A minibinder for a pentapeptide repeat protein

The starting design is a 90-residue minibinder against a pentapeptide repeat-containing protein from a Euryarchaeota archaeon.

Target: MNETVAGLYIMLGENATLVQQLQSELVIQENLAIHWRDAAENNSANGWSNYLAGTDLSGADLTGALLVGASLYGTVLTHAYLGGVNLSDTDMRYADLRDAYLGYADLTGADTYQIRLDRVTWDNTICPDGTNSNDNGNTCVNNL

Starting binder: MKLSEEVLERIRKHQKSMSTRILKGQKYFPDIDDEELFFAFSDAQGFLLAAAANDLDDEEVYENFKKEIKSFFPDSKNVDFKKVLKIIRE

The predicted pose of the binder on its target:
């Protein structure tokens, strides 16, 4: 009886700890989701874009996204479609854009420290220094 | 213009992975709120992904991580960099 009661108390304590951990995690997830939803509903230029750092967006189609001033710090954008996207004044430090499409994108004023740009498709892309990729030999790599 | 449902799902996946890290981080950084932990851990993960992509060795990763982490935790005076790195790499 005492061993069974002790075993029950241990099991209850373990379950209560796990429930509390899950509840705490769900509260964090809900707060993050509310913040994201509020930014998206307000159609804010800086809402959701400020929270993309470290996000895996490989292969994603971001055409038409509003990303002016966003944090894309260390964001994985390999093979992403960024055609016509406004990326002006973004933090793109350490972002990985290898094999991405950037035709008609605007990178004016982006912070490109340690950006990865191997095999990017450039077409009428506005480079970080404000020049057009077509005037730079179809690339922005020397106009960052 | 609106983000596609595919992109939104990737953002939610990132937020879910960060929620576990934020819960752990609250134990080590009780005075930093969840939004600041989210920004700091997201930037730290982005840096670690970039370091792996550039084949930095462990010493280079640690030294560069310390430099970046100061900007991620501006109000923290005694940040335990080893614990932050462990939380992100778990």

The binder sits mainly on its first two helices. Helix 1 runs along a helical stretch of the target, including I28, L32 and W36, and reaches the loops around L52 to L62. Helix 2 meets the target's L32, Y51, Y73 and Y94, while E68 on the binder's helix 3 hydrogen-bonds to that same Y73.

All structures and effects described here come from computation, and none from experiment. Each mutant changes one binder residue in the running best, the most favorable design up to that point.

Mutant 1. F39K replaces a helix 2 phenylalanine that rests against the target's Y51. The binder bearing F39K is predicted to engage the target more tightly than the starting design, and it becomes the running best. The lysine still lies against Y51. Its carbon chain may cover the ring adequately while its charged tip reaches water.

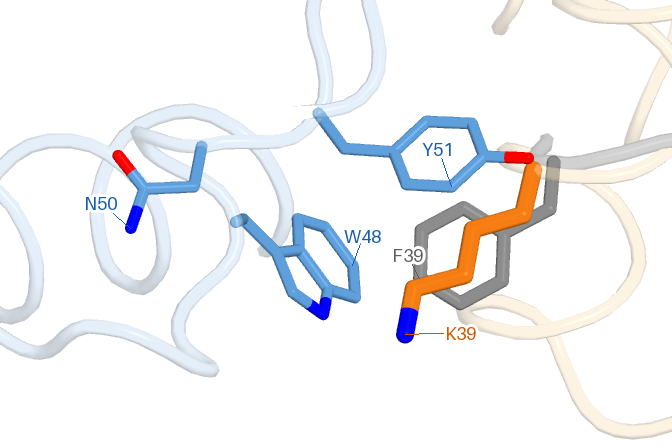
F39K beside the target's W48, N50 and Y51, with the old side chain gray, the new one orange and target residues blue. In every panel, a dashed line is a polar contact in that particular model; the text goes by what most predictions agree on, which may be fewer bonds.

Mutant 2. L49T changes a helix 2 leucine that grazes the target's G54, G74 and V76. The binder with L49T is a stronger predicted hit than the running best, so the mutation is kept. Threonine only brushes V76. Elsewhere, the binder's Q15, D34 and E35 gain contact with the target's W36, I28 and H35, respectively, while binder Q45 loses a hydrogen bond and T20 some packing. The smaller residue may let the helices settle differently.

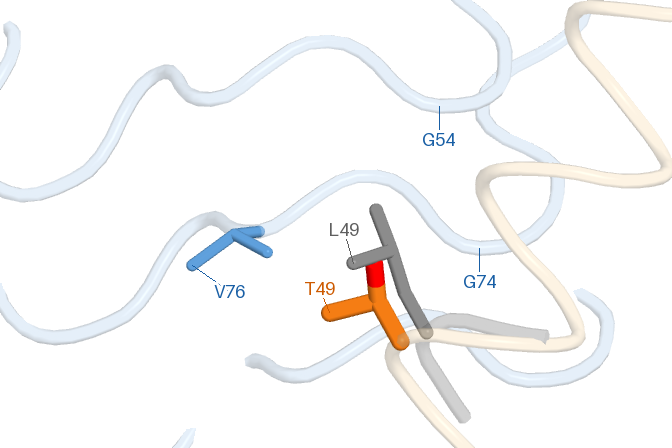
L49T with the target's G54, G74 and V76.

Mutant 3. F47H alters a helix 2 ring that lies against the target's Y94. The model suggests that F47H leaves affinity far lower than before. Histidine turns to the target's Y73, touching and hydrogen-bonding to it, while the binder's D43 and E68 lose their hold on that tyrosine. A smaller, polar ring seems a poor substitute for phenylalanine's broad nonpolar face.

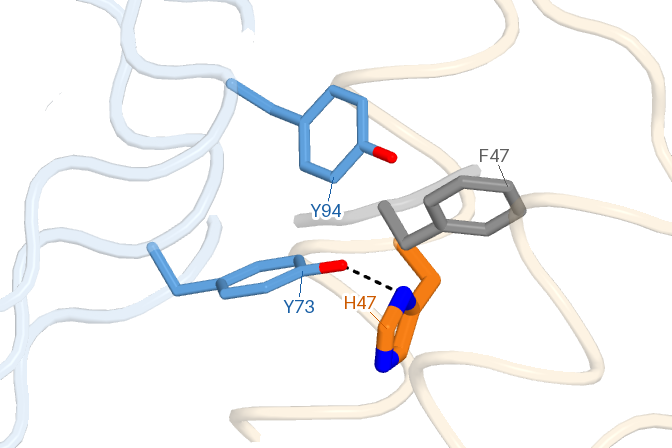
F47H with the target's Y73 and Y94.

Mutant 4. L8I swaps a helix 1 leucine that, in the running best, only skims the target's A40. No effect on affinity is expected, and the mutation is not kept. Isoleucine makes no lasting contact, though the binder's L3 picks up the target's W36. Position 8 appears peripheral.

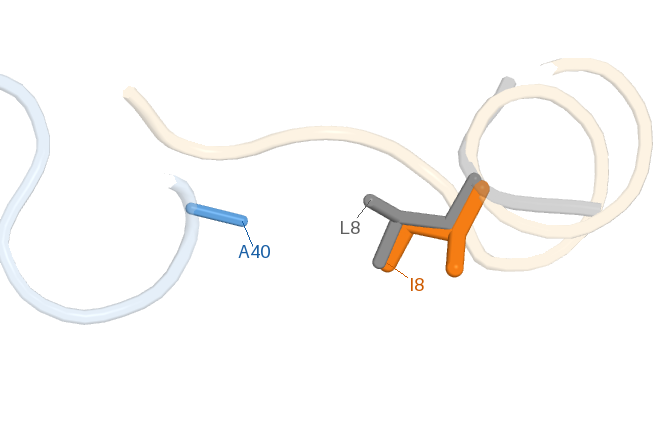
L8I with the target's A40.

Mutant 5. A50R lengthens a helix 2 alanine that sits against the target's Y94. The binder bearing A50R is predicted to engage the target about as tightly as the running best, so alanine stays. Arginine lies along the target's Y94 and R116 and hydrogen-bonds to the backbone of its Y94, A95 and Q114. The costs of ordering a flexible chain and approaching another positive charge may cancel those gains.

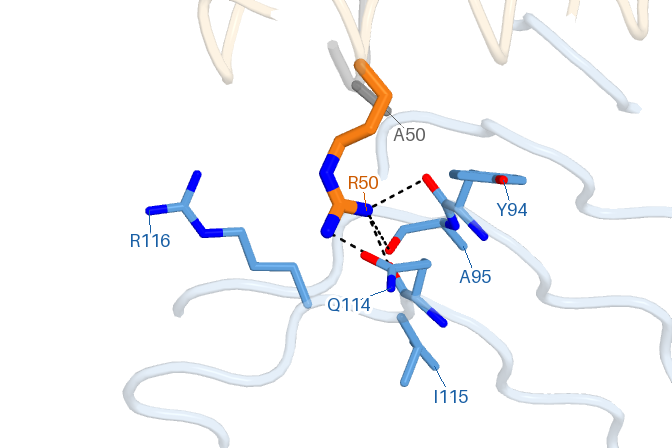
A50R with the target's Y94, A95, Q114, I115 and R116.

Mutant 6. E63K reverses the charge of a helix 3 residue with no persistent target contact. The binder with E63K is a comparable predicted hit to the running best, which stands. Lysine also stays clear of the target, which probably explains the indifference, although a hydrogen bond from binder E35 to target H35 disappears.

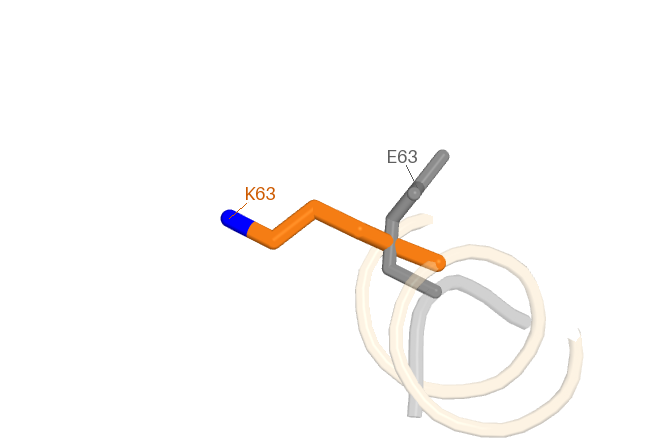
E63K, with no target residue close enough to be drawn.

Mutant 7. N54W puts a large ring in place of a helix 2 asparagine that just reaches the target's R116. The model suggests that affinity stays about where it was, and the mutation is dropped. Tryptophan finds no stable partner on the target, so its extra surface presumably goes unused.

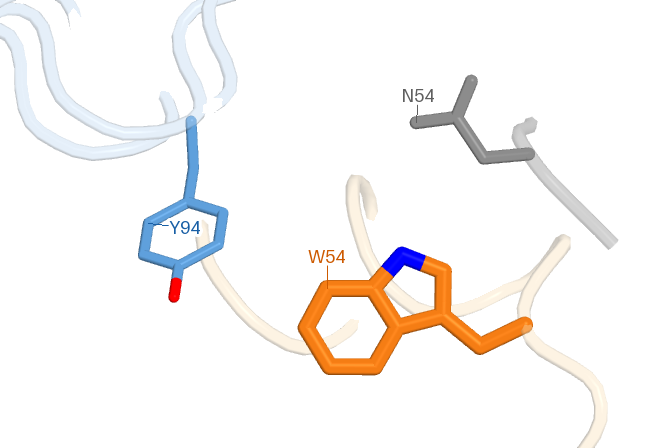
N54W with the target's Y94, the old binder being laid onto the new pose.

Mutant 8. L3M changes a leucine in the binder's N-terminal loop that touches the target's A65. No appreciable effect on affinity is expected, and leucine is retained. Methionine gives up A65 and only grazes the target's L67, suggesting that this edge contact matters little.

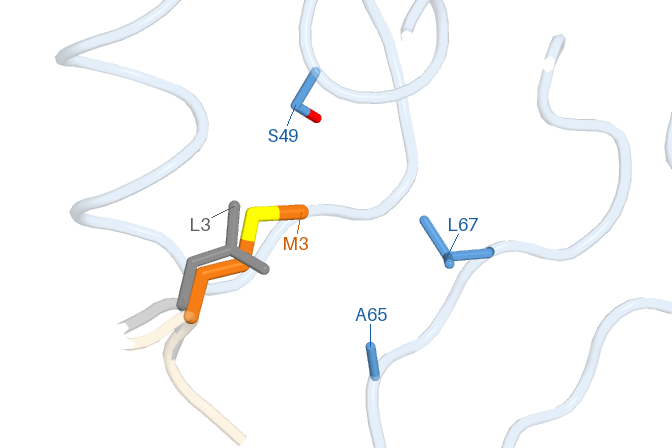
L3M with the target's S49, A65 and L67.

Mutant 9. Q15L replaces a helix 1 glutamine lying against the target's L32 and W36. The binder bearing Q15L is predicted to engage the target far less tightly than the running best. Leucine keeps W36 but trades L32 for the target's Y51, and the binder moves on the surface. Binder V7, H14 and S19 lose packing against target L62, G54 and I28, respectively, and new contacts along the helix apparently fail to compensate. Even among nonpolar neighbors, a greasier residue can be a worse fit.

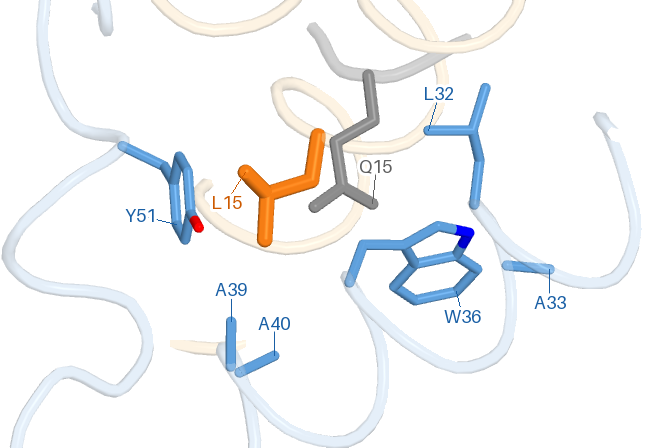
Q15L with the target's L32, A33, W36, A39, A40 and Y51.

Mutant 10. V takes the place of the binder's A50, the small residue against the target's Y94. The binder with this mutation, A50V, is a much weaker predicted hit than the running best. Valine still touches Y94, so the contacts do not explain the drop. Since arginine is tolerated, size alone is an unlikely cause; branching right beside the backbone may crowd this spot or strain the helix.

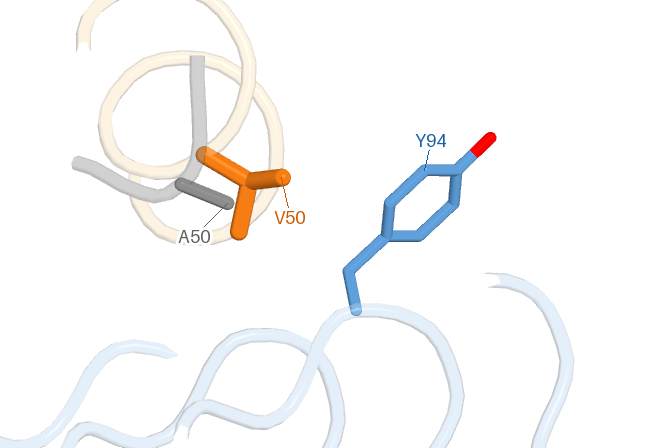
A50V with the target's Y94.

Mutant 11. D34E extends a helix 2 aspartate that touches the target's I28 and hydrogen-bonds to its N31. The model suggests that affinity remains about the same, so aspartate stays. Glutamate keeps I28 but drops the hydrogen bond. Binder L23 gains target I28 while binder I11 loses target W36, and these changes may roughly balance.

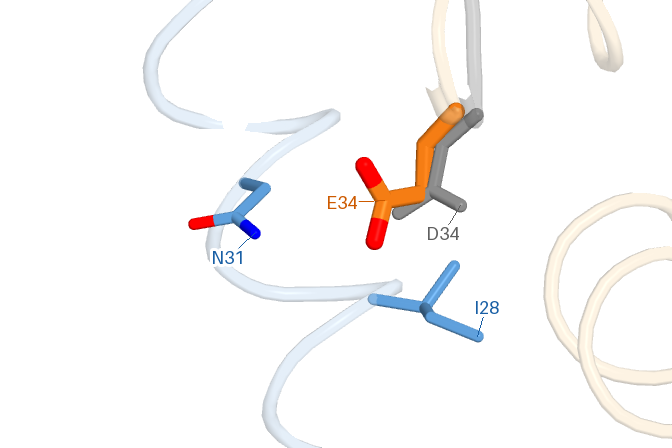
D34E with the target's I28 and N31.

Mutant 12. Q15F puts an aromatic ring where the binder's glutamine meets the target's L32 and W36. The predicted effect on affinity is detrimental. Phenylalanine keeps both partners and adds the target's H35, and binder I22 gains L32, but binder S19 and D34 both come away from target I28. Like leucine, it may disturb the seating of helix 1 in a way that the unbranched, polar-tipped glutamine does not.

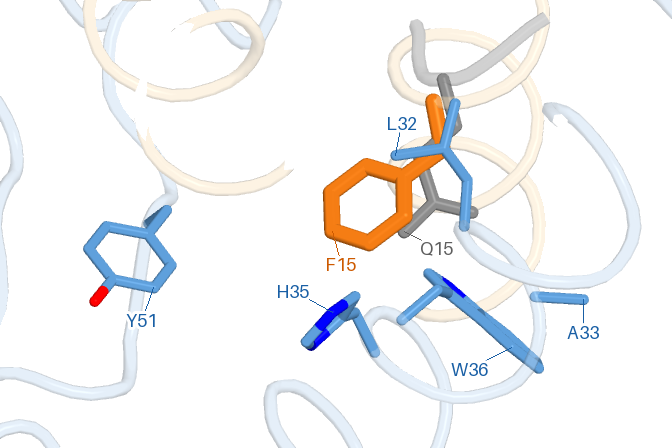
Q15F with the target's L32, A33, H35, W36 and Y51.

Mutant 13. D43N removes the charge from a helix 2 aspartate that hydrogen-bonds to the target's Y51 and touches both Y51 and Y73. The binder bearing D43N is predicted to engage the target more tightly than the running best, and it takes over that role. Asparagine preserves the hydrogen bond and the Y73 contact. A neutral amide is probably cheaper than a carboxylate to pull out of water between these rings.

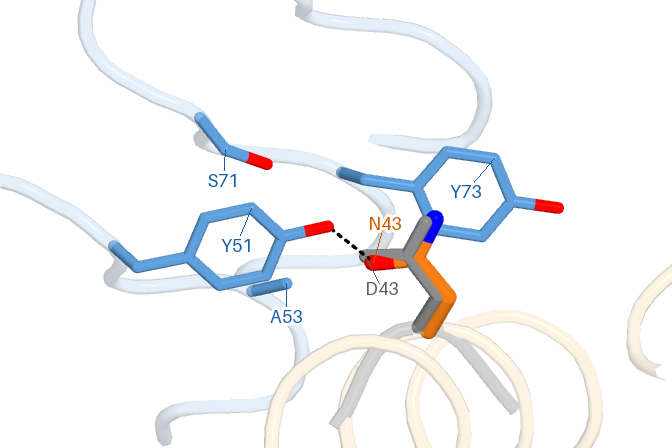
D43N with the target's Y51, A53, S71 and Y73.

Mutant 14. F38N replaces a helix 2 phenylalanine that presses against the target's L32. The binder with F38N is a much weaker predicted hit than the running best. Asparagine still reaches L32, and binder R12 gains target W36, but the binder's K39 loses its contact with target Y51 and N43 its hydrogen bond there. The large ring may help position this stretch of helix.

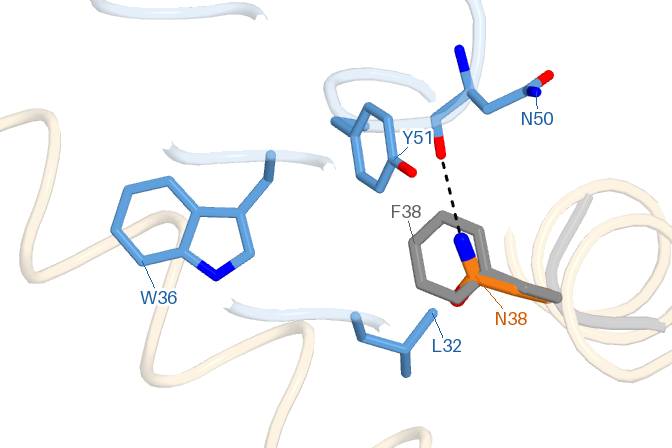
F38N with the target's L32, W36, N50 and Y51.

Mutant 15. F38H offers a polar ring in place of the same binder phenylalanine against the target's L32. The model suggests that F38H leaves affinity far lower than before. Histidine leaves L32 for the target's W36, and the binder is displaced: its S19 and I22 lose target I28, and its T20 loses a hydrogen bond to target E25. Being aromatic is apparently not enough here.

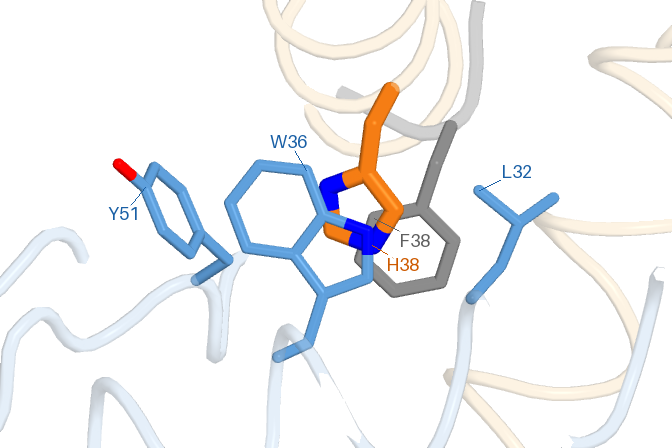
F38H with the target's L32, W36 and Y51.

Mutant 16. F47V shrinks the binder ring that, in the running best, touches both the target's Y73 and Y94. The predicted effect on affinity is strongly detrimental. Valine reaches only Y73, and binder D34 loses target I28. Like histidine, valine fails to hold Y94, suggesting that this position needs phenylalanine's reach.

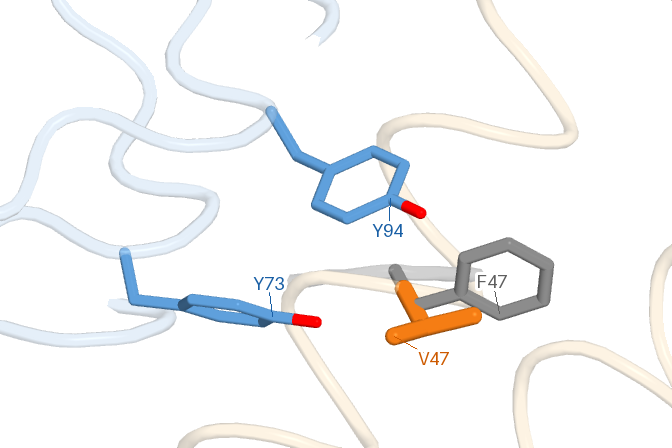
F47V with the target's Y73 and Y94.

Mutant 17. F38M puts a flexible nonpolar chain where the binder's phenylalanine meets the target's L32. The binder bearing F38M is predicted to engage the target far less tightly than the running best. Methionine touches the target's L32, H35 and Y51, yet binder S19 loses target I28 and Q29, and binder D34 loses I28. Taken with asparagine and histidine, this suggests a need for a side chain that is large, rigid and nonpolar at once.

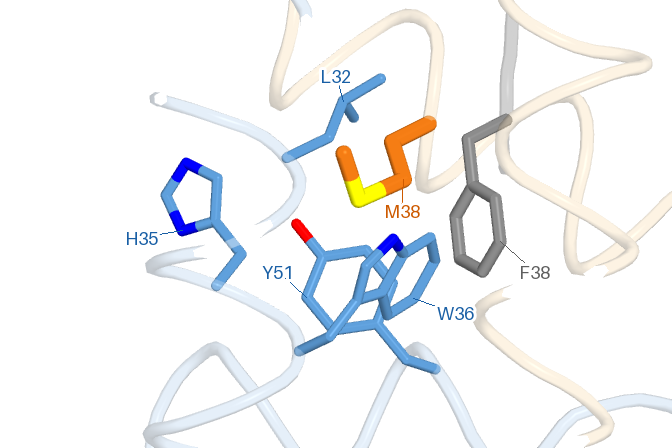
F38M with the target's L32, H35, W36 and Y51.

Mutant 18. N43F replaces the binder asparagine that hydrogen-bonds to the target's Y51 and touches its Y73. The binder with N43F is a much weaker predicted hit than the running best. Phenylalanine keeps Y73 but cannot form the hydrogen bond. Despite gains elsewhere, binder F47 loses target Y94 and binder E68 loses its bond to Y73. The ring probably crowds a site suited to a small polar group.

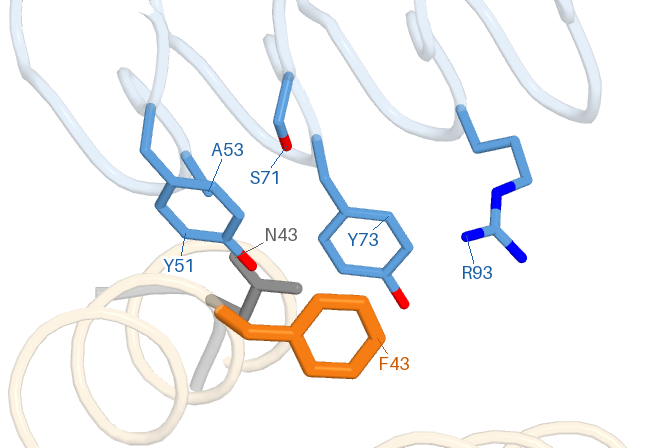
N43F with the target's Y51, A53, S71, Y73 and R93.

Mutant 19. E35Q neutralizes a helix 2 glutamate lying against the target's H35 and W48. The model suggests that affinity stays about where it was, and the mutation is not kept. Glutamine retains both contacts and hydrogen-bonds to H35, so the charge here seems to matter little.

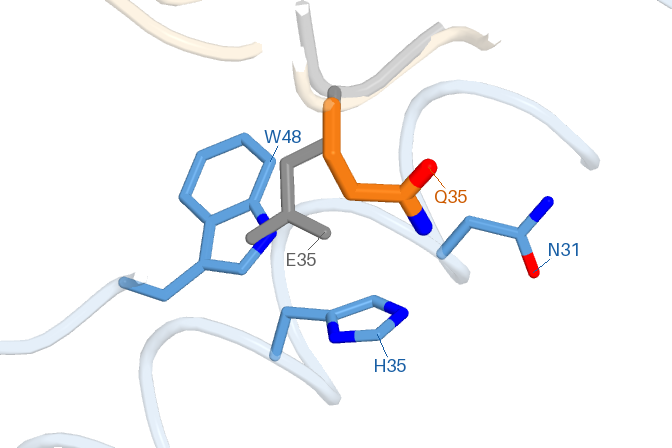
E35Q with the target's N31, H35 and W48.

The best design overall carries F39K+L49T+D43N, all on helix 2. It is predicted to bind far better than the starting design, and its interface is modelled with confidence.

Final binder: MKLSEEVLERIRKHQKSMSTRILKGQKYFPDIDDEELFKAFSNAQGFLTAAAANDLDDEEVYENFKKEIKSFFPDSKNVDFKKVLKIIRE

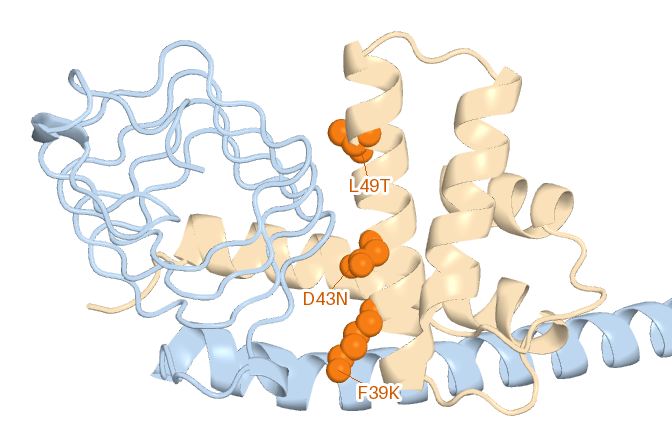
The final complex, with the target pale blue, the binder pale orange and the side chains that differ from the start as orange spheres.

The predictions favor a binder that spans the target's helical patch at I28, L32 and W36 and its tyrosines Y51, Y73 and Y94. Among the residues tried, phenylalanine is preferred at binder position 38, against L32, and at 47, against Y73 and Y94. Target Y51 is best served by a lysine at binder position 39 and a small, neutral hydrogen-bonding asparagine at 43. Glutamine suits binder position 15 beside target W36, threonine outdoes leucine at 49, and either alanine or arginine fits at 50.

The predictions argue against smaller, polar or flexible replacements for the two phenylalanines, leucine or phenylalanine at 15, a bulky ring at 43 and valine at 50. Binder positions 3, 8, 34, 35, 54 and 63 tolerate the changes tried without benefiting from them. Extra contacts at a mutated residue are no guarantee of higher predicted affinity, particularly when helix 1 loses part of its hold on the target's I28.